Mutational analysis of a nanobody designed against a DUF5640 protein

The target is a DUF5640 domain-containing protein from Bacilli.

Target sequence: MSCFAFFTIFLLTACGASTQDNLQSQKWNVVATNGEAYTASFGQDTITFTFAGISMGFSYSIDGDVLTMERQDSDEGPISFNIEKNSDEYTFTAQTEDVKDQYGDLTLSEAK

Starting nanobody, numbered sequentially rather than by an antibody scheme: EVQLVESGGGLVQAGGSLRLSCVASGIGANVANVAWYRQPPGNERDWVATIFLGVEFLADSVKGRFTVSRDNAKNTLYLQMNSLEPEDTATYYCWDYLTDIWGQGTLVTVSS

A model of the two together, with the target as the first chain:
Amino acid sequence: MSCFAFFTIFLLTACGASTQDNLQSQKWNVVATNGEAYTASFGQDTITFTFAGISMGFSYSIDGDVLTMERQDSDEGPISFNIEKNSDEYTFTAQTEDVKDQYGDLTLSEAK
Amino acid sequence: EVQLVESGGGLVQAGGSLRLSCVASGIGANVANVAWYRQPPGNERDWVATIFLGVEFLADSVKGRFTVSRDNAKNTLYLQMNSLEPEDTATYYCWDYLTDIWGQGTLVTVSS
Repeated sequence: MSCFAFFTIFLLTACGASTQDNLQSQKWNVVATNGEAYTASFGQDTITFTFAGISMGFSYSIDGDVLTMERQDSDEGPISFNIEKNSDEYTFTAQTEDVKDQYGDLTLSEAK
Repeated sequence: EVQLVESGGGLVQAGGSLRLSCVASGIGANVANVAWYRQPPGNERDWVATIFLGVEFLADSVKGRFTVSRDNAKNTLYLQMNSLEPEDTATYYCWDYLTDIWGQGTLVTVSS
């Protein structure tokens, strides 16, 4: 436990690793339910997905258990997933059928 | 194991069109991680086209003339080639990024 039992409002910073901090700490292997497999790297405000040397960038934010991302260089609307952590893996579950059709549900595991 | 078989190549006049198919077979086979390459006579294999996250990526030399599409129900990746030029003469291959498997290739010859 990296947090004390009491906080002040001004000291309510993340005392333990946040989901975003954990995602940023390493590269991830992604397997999607649509069959695609690629790698993901999380920056401060950008996700990069890389497939066979081709990279796609997304701006992103995490609010609670919801990741929202938008493609850079595109006017597509936001893409949202529900996040669940399972041991050393993350599952991103598409919030809409359109997102699931295009991206699938994602399983993220540590890249070596 | 996955096997990839290309078809649809042949002799065509400049300005003509061809549609190539890449069919994946085997247990768990799909074309989700498959891309098009080509090898001109006496040259190295060059990347041609990929679909990633529902987005078409094309080599600069074929933009506006080629399109790539996928039919998951048939485990088939297509390459529609329009406005063919003699410089498009090559053996066309599909490659599975995940398994590092190549198809046998299909020859396209474009005559002036």

However plausible, the structures and binding effects described here are computed predictions, not measurements.

The first candidate carries F57->T in CDR2, and predicted affinity falls sharply relative to the starting design. Binder F57 lies against target I54 and M56, whereas threonine reaches only I54. A small polar side chain probably covers this hydrophobic patch too poorly.

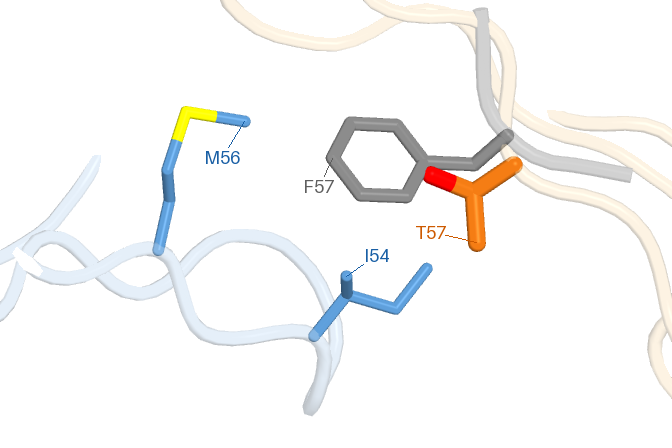
F57->T beside target I54 and M56, with the old side chain gray, the new one orange and target residues blue. In every panel, a dashed line is a polar contact in that particular model; the text goes by what most predictions agree on, which may be fewer bonds.

F52->V, also in CDR2, is predicted to be severely damaging. The binder's phenylalanine meets target Y38, F49, F51 and M56; valine keeps only F51 of these and adds E36. It appears too short to span this largely aromatic cluster.

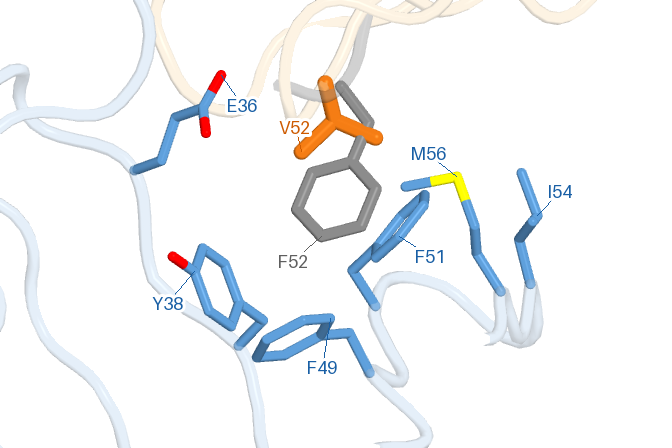
F52->V with target E36, Y38, F49, F51 and M56.

With F52->L, the candidate greatly underperforms the starting design in silico. Leucine retains target Y38 and F51 but gives up F49 and M56, suggesting that hydrophobicity alone cannot replace the reach and flat face of the ring.

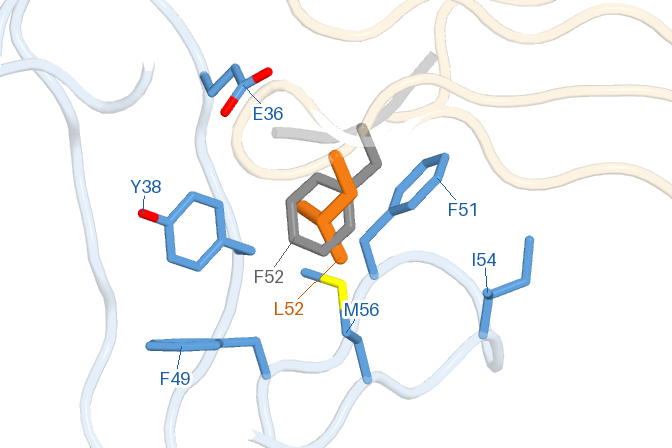
F52->L with target Y38, F49, F51 and M56.

N33->R in CDR1 raises predicted affinity, and this candidate becomes the running best. Asparagine hydrogen-bonds to the backbone of target G35 and A37 and touches E36 and F51, while arginine rests against E36 and A37. Elsewhere, binder N30, A35 and F52 gain contacts with target G35, F51 and T50, respectively, although losses include the salt bridge from binder R70 to target E36. A positive charge near E36 may help, but the contacts offer no single explanation.

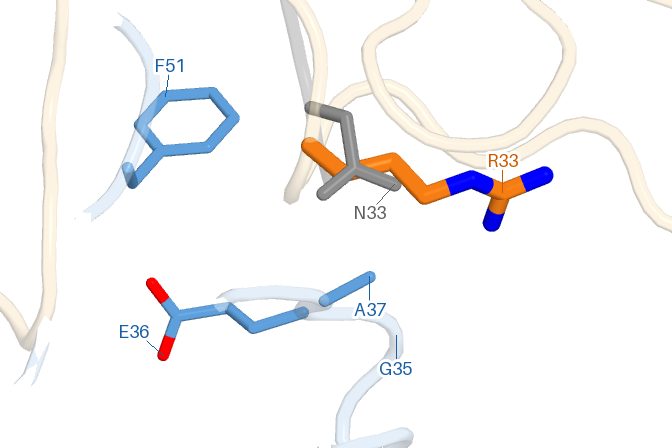
N33->R with target G35, E36, A37 and F51.

Adding F52->L and F57->V to the R33 design lowers predicted affinity steeply. Leucine loses target F49, T50 and I54, and valine only grazes target I54 and M56. The effects are not separated here, but the result agrees with the earlier cost of removing either ring.

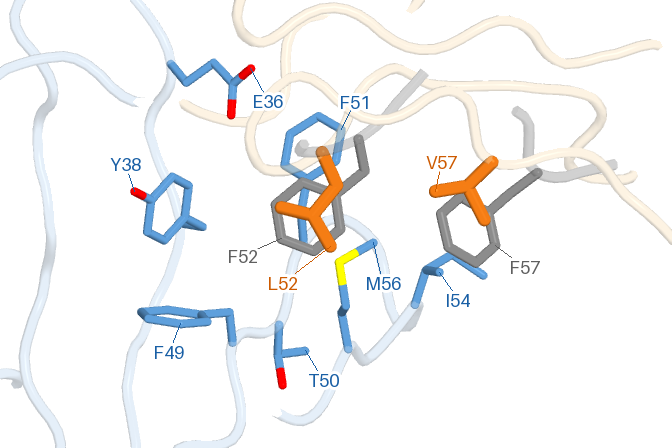
F52->L and F57->V with target Y38, F49, T50, F51, I54 and M56.

The pair F52->Y and L53->F underperforms the running best in silico. Tyrosine gains a hydrogen bond to the backbone of target F49 but loses Y38, T50 and M56. Phenylalanine keeps leucine's contacts with target Y38, F49, M56, F58 and Y103, along with its backbone hydrogen bond to E36. The added hydroxyl may shift the ring at binder position 52, though either mutation could be responsible.

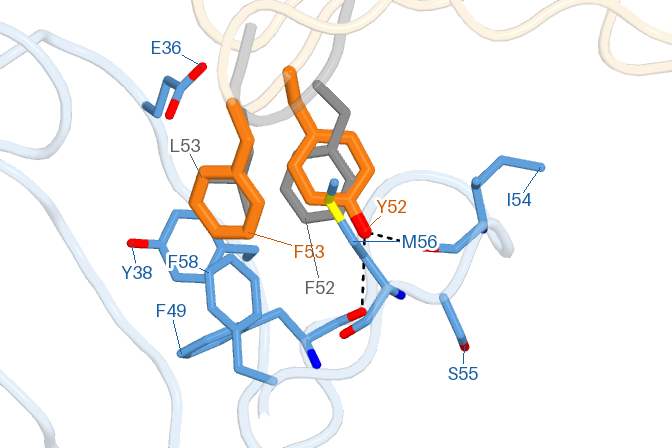
F52->Y and L53->F with target E36, Y38, F49, M56 and F58.

Together, N30->S in CDR1 and Y97->R in CDR3 are predicted to be advantageous, and both join R33 in the running best. Serine touches target G35, as asparagine does. Arginine preserves tyrosine's contacts with target A37, Y38 and F51 and adds hydrogen bonds to N29, T39 and the Y38 backbone. Binder W95 also gains contact with target F51. Arginine's long stem and hydrogen-donating tip plausibly suit this mix of nonpolar and polar groups, but neither mutation is tested alone.

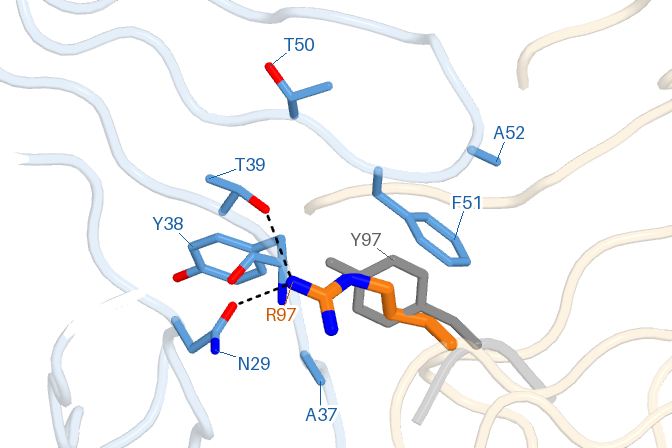
Y97->R with target N29, A37, Y38, T39 and F51.

On this new background, S30->G brings a large fall in predicted affinity. Serine's contact with target G35 disappears, and binder R33 loses both its hydrogen bond to the G35 backbone, present in the running best, and its contact with target E36. Glycine may make CDR1 too flexible to stay seated.

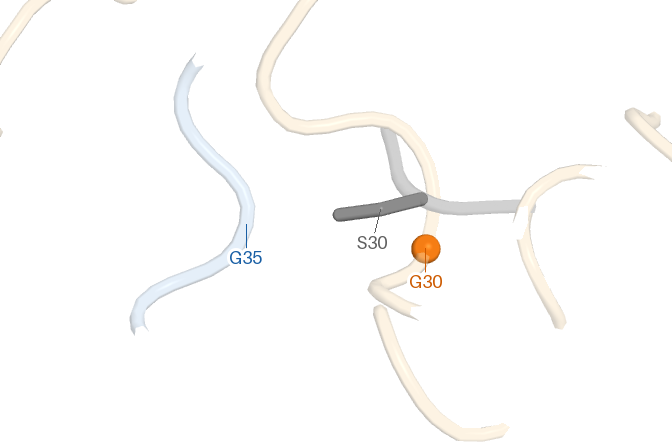
S30->G with target G35.

Combining binder T50->N with F52->Y is predicted to be highly damaging. Asparagine touches target F51, as threonine does. Tyrosine hydrogen-bonds to the backbone of target F49 and I54 but no longer fits closely against target T50, I54 or M56. The new polar bonds may not repay the lost packing, although the share of each mutation is unknown.

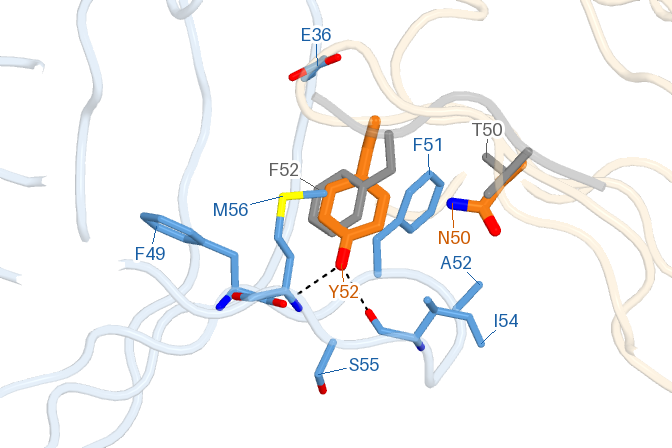
T50->N and F52->Y with target F49, F51, A52, I54 and M56.

A candidate with F52->R and R97->K underperforms by a wide margin in silico. It has no reliably modelled binding arrangement, so its contacts cannot explain the result. Placing a charge in the target's hydrophobic cluster is a plausible cost, as is losing the hydrogen-bonding head of binder R97.

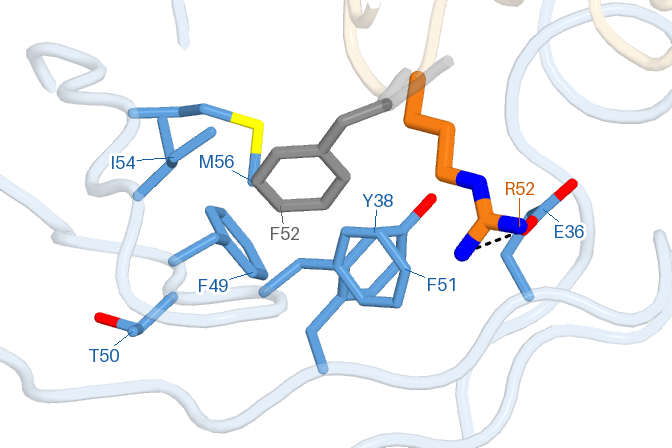
F52->R with target Y38, F49, F51, I54 and M56.

Predicted affinity falls with L53->Y. Tyrosine keeps most of leucine's neighbours and adds hydrogen bonds to target Y38 and the Y103 backbone, but contact with target F58 and a backbone hydrogen bond to target R71 are lost. The compact leucine may fit this site better than an aromatic ring.

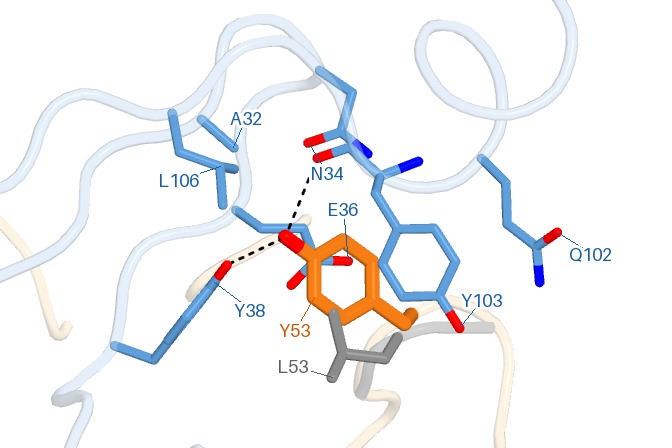
L53->Y with target E36, Y38, Q102 and Y103.

F52->L together with W95->R is predicted to be strongly damaging. Leucine loses target F49 and T50. Binder W95 lies against target F51 and A52, whereas arginine finds no lasting partner. F52->L is already costly alone in the starting design, so the contribution of W95->R remains uncertain.

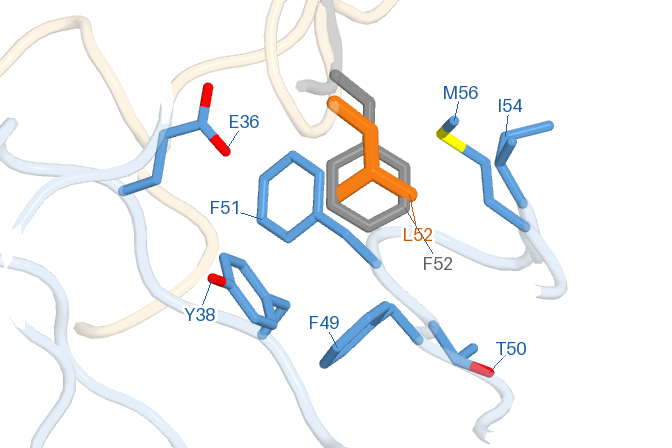
F52->L with target Y38, F49, T50, F51, I54 and M56.

With F52->I and R97->P, predicted affinity drops far below that of the running best. The binder cannot be placed on the target with confidence, leaving the new contacts unknown. Isoleucine lacks the ring that meets the target's aromatic cluster, and proline cannot donate arginine's hydrogen bonds; either could contribute.

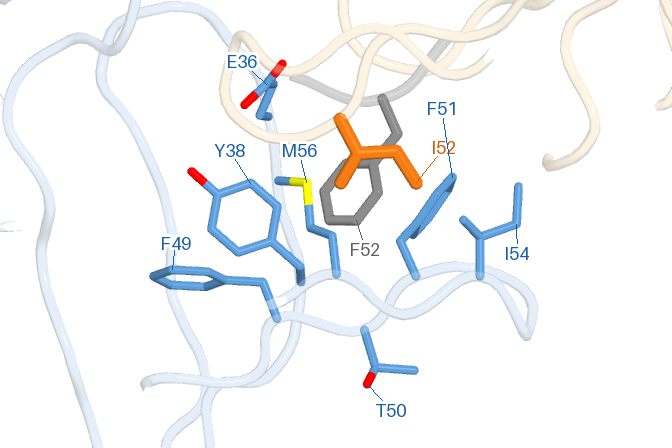
F52->I with target Y38, F49, F51, I54 and M56.

The V34->Y candidate underperforms heavily in silico. Both side chains only brush target F51, but with tyrosine, binder R33 loses its hydrogen bond to target G35, binder F52 loses target I54, and binder W95 loses target F51. The added bulk probably acts indirectly, displacing nearby binder residues.

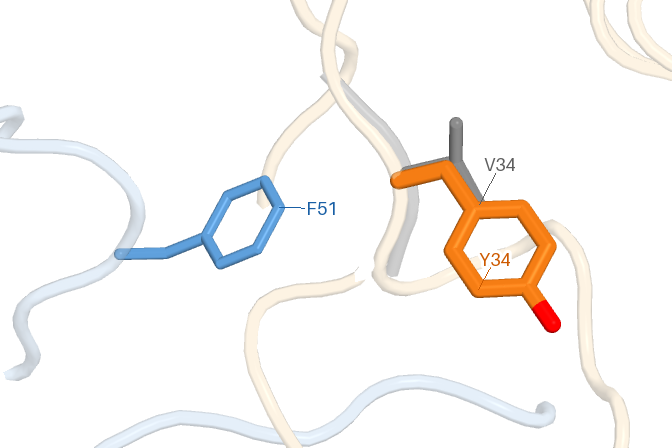
V34->Y with target F51.

R33->P sharply reduces predicted affinity. Arginine hydrogen-bonds to the backbone of target G35 and lies along E36 and A37, while proline makes no persistent contact. Neighbouring binder A32 also loses target G35 and E36, suggesting that proline distorts the loop as well as removing a useful side chain.

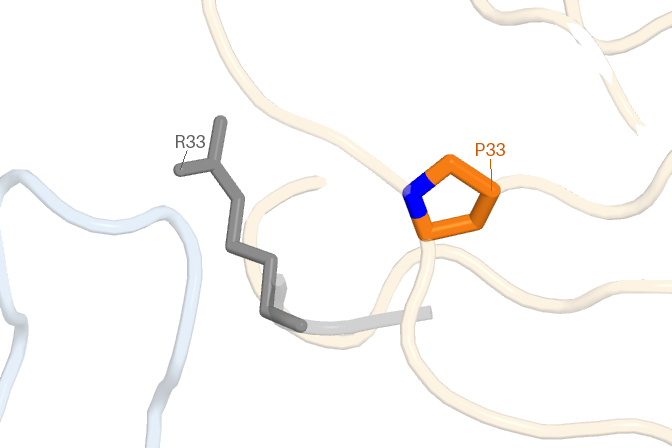
R33->P with the old binder laid onto the new pose and no target residue close enough to draw.

Pairing binder A35->G with F52->Y is predicted to be severely damaging. The alanine makes only glancing contact with target F51 and A52, and the mutant gives no dependable model of the complex, so the cause is unresolved. Glycine may loosen the local fold, and tyrosine may suit the hydrophobic cluster poorly.

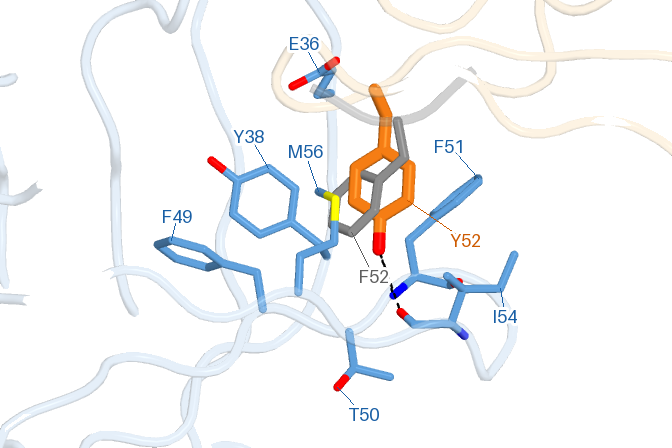
F52->Y with target Y38, F49, F51, I54 and M56.

When R33->N is combined with V55->I, predicted affinity falls steeply. Asparagine bonds to the backbone of target G35 and A37, and isoleucine meets target M56 and R71 more closely than valine. However, binder F52 loses target T50 and I54, and binder W95 loses target F51. This fits the earlier preference for arginine at position 33, but V55->I may also contribute.

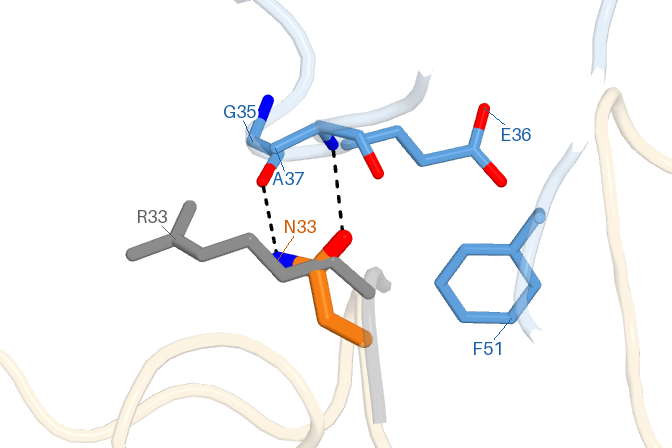
R33->N with target G35, E36, A37 and F51.

The best design overall carries N30->S, N33->R and Y97->R. It outperforms the starting nanobody in silico, and its interface is modelled with confidence.

Final sequence: EVQLVESGGGLVQAGGSLRLSCVASGIGASVARVAWYRQPPGNERDWVATIFLGVEFLADSVKGRFTVSRDNAKNTLYLQMNSLEPEDTATYYCWDRLTDIWGQGTLVTVSS

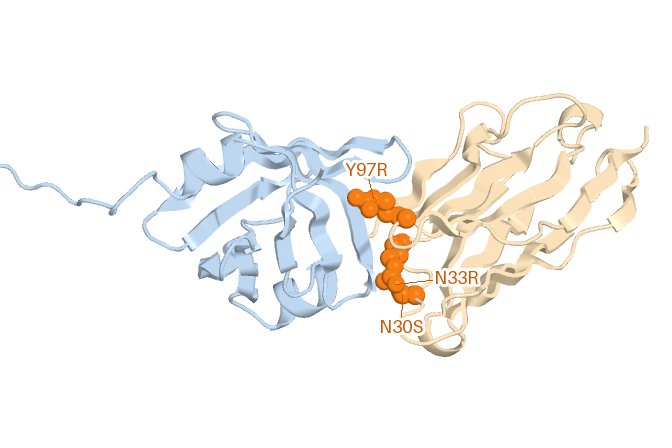
The final complex, with the target pale blue, the binder pale orange and the side chains that differ from the start as orange spheres.

The predictions favor a binder that covers the target's hydrophobic strand surface with closely fitting nonpolar side chains. In CDR2, this means phenylalanine at position 52 against target Y38, F49, F51, I54 and M56, leucine at 53 reaching target F58 and Y103, and phenylalanine at 57 over target I54 and M56. Binder W47, T50 and W95 extend this coverage, though none is tested alone. Beside this core, the predictions favor arginine at binder position 33 along target G35 to A37. As a pair, they also favor serine at 30 against target G35 and arginine at 97 hydrogen-bonding to target N29, Y38 and T39.

They disfavor smaller side chains at binder positions 52 and 57, tyrosine at 34 or 53, glycine at 30 and proline at 33. Every candidate that replaces binder F52 underperforms in silico, and those that add tyrosine hydrogen bonds within the hydrophobic core while losing packing there also have lower predicted affinity.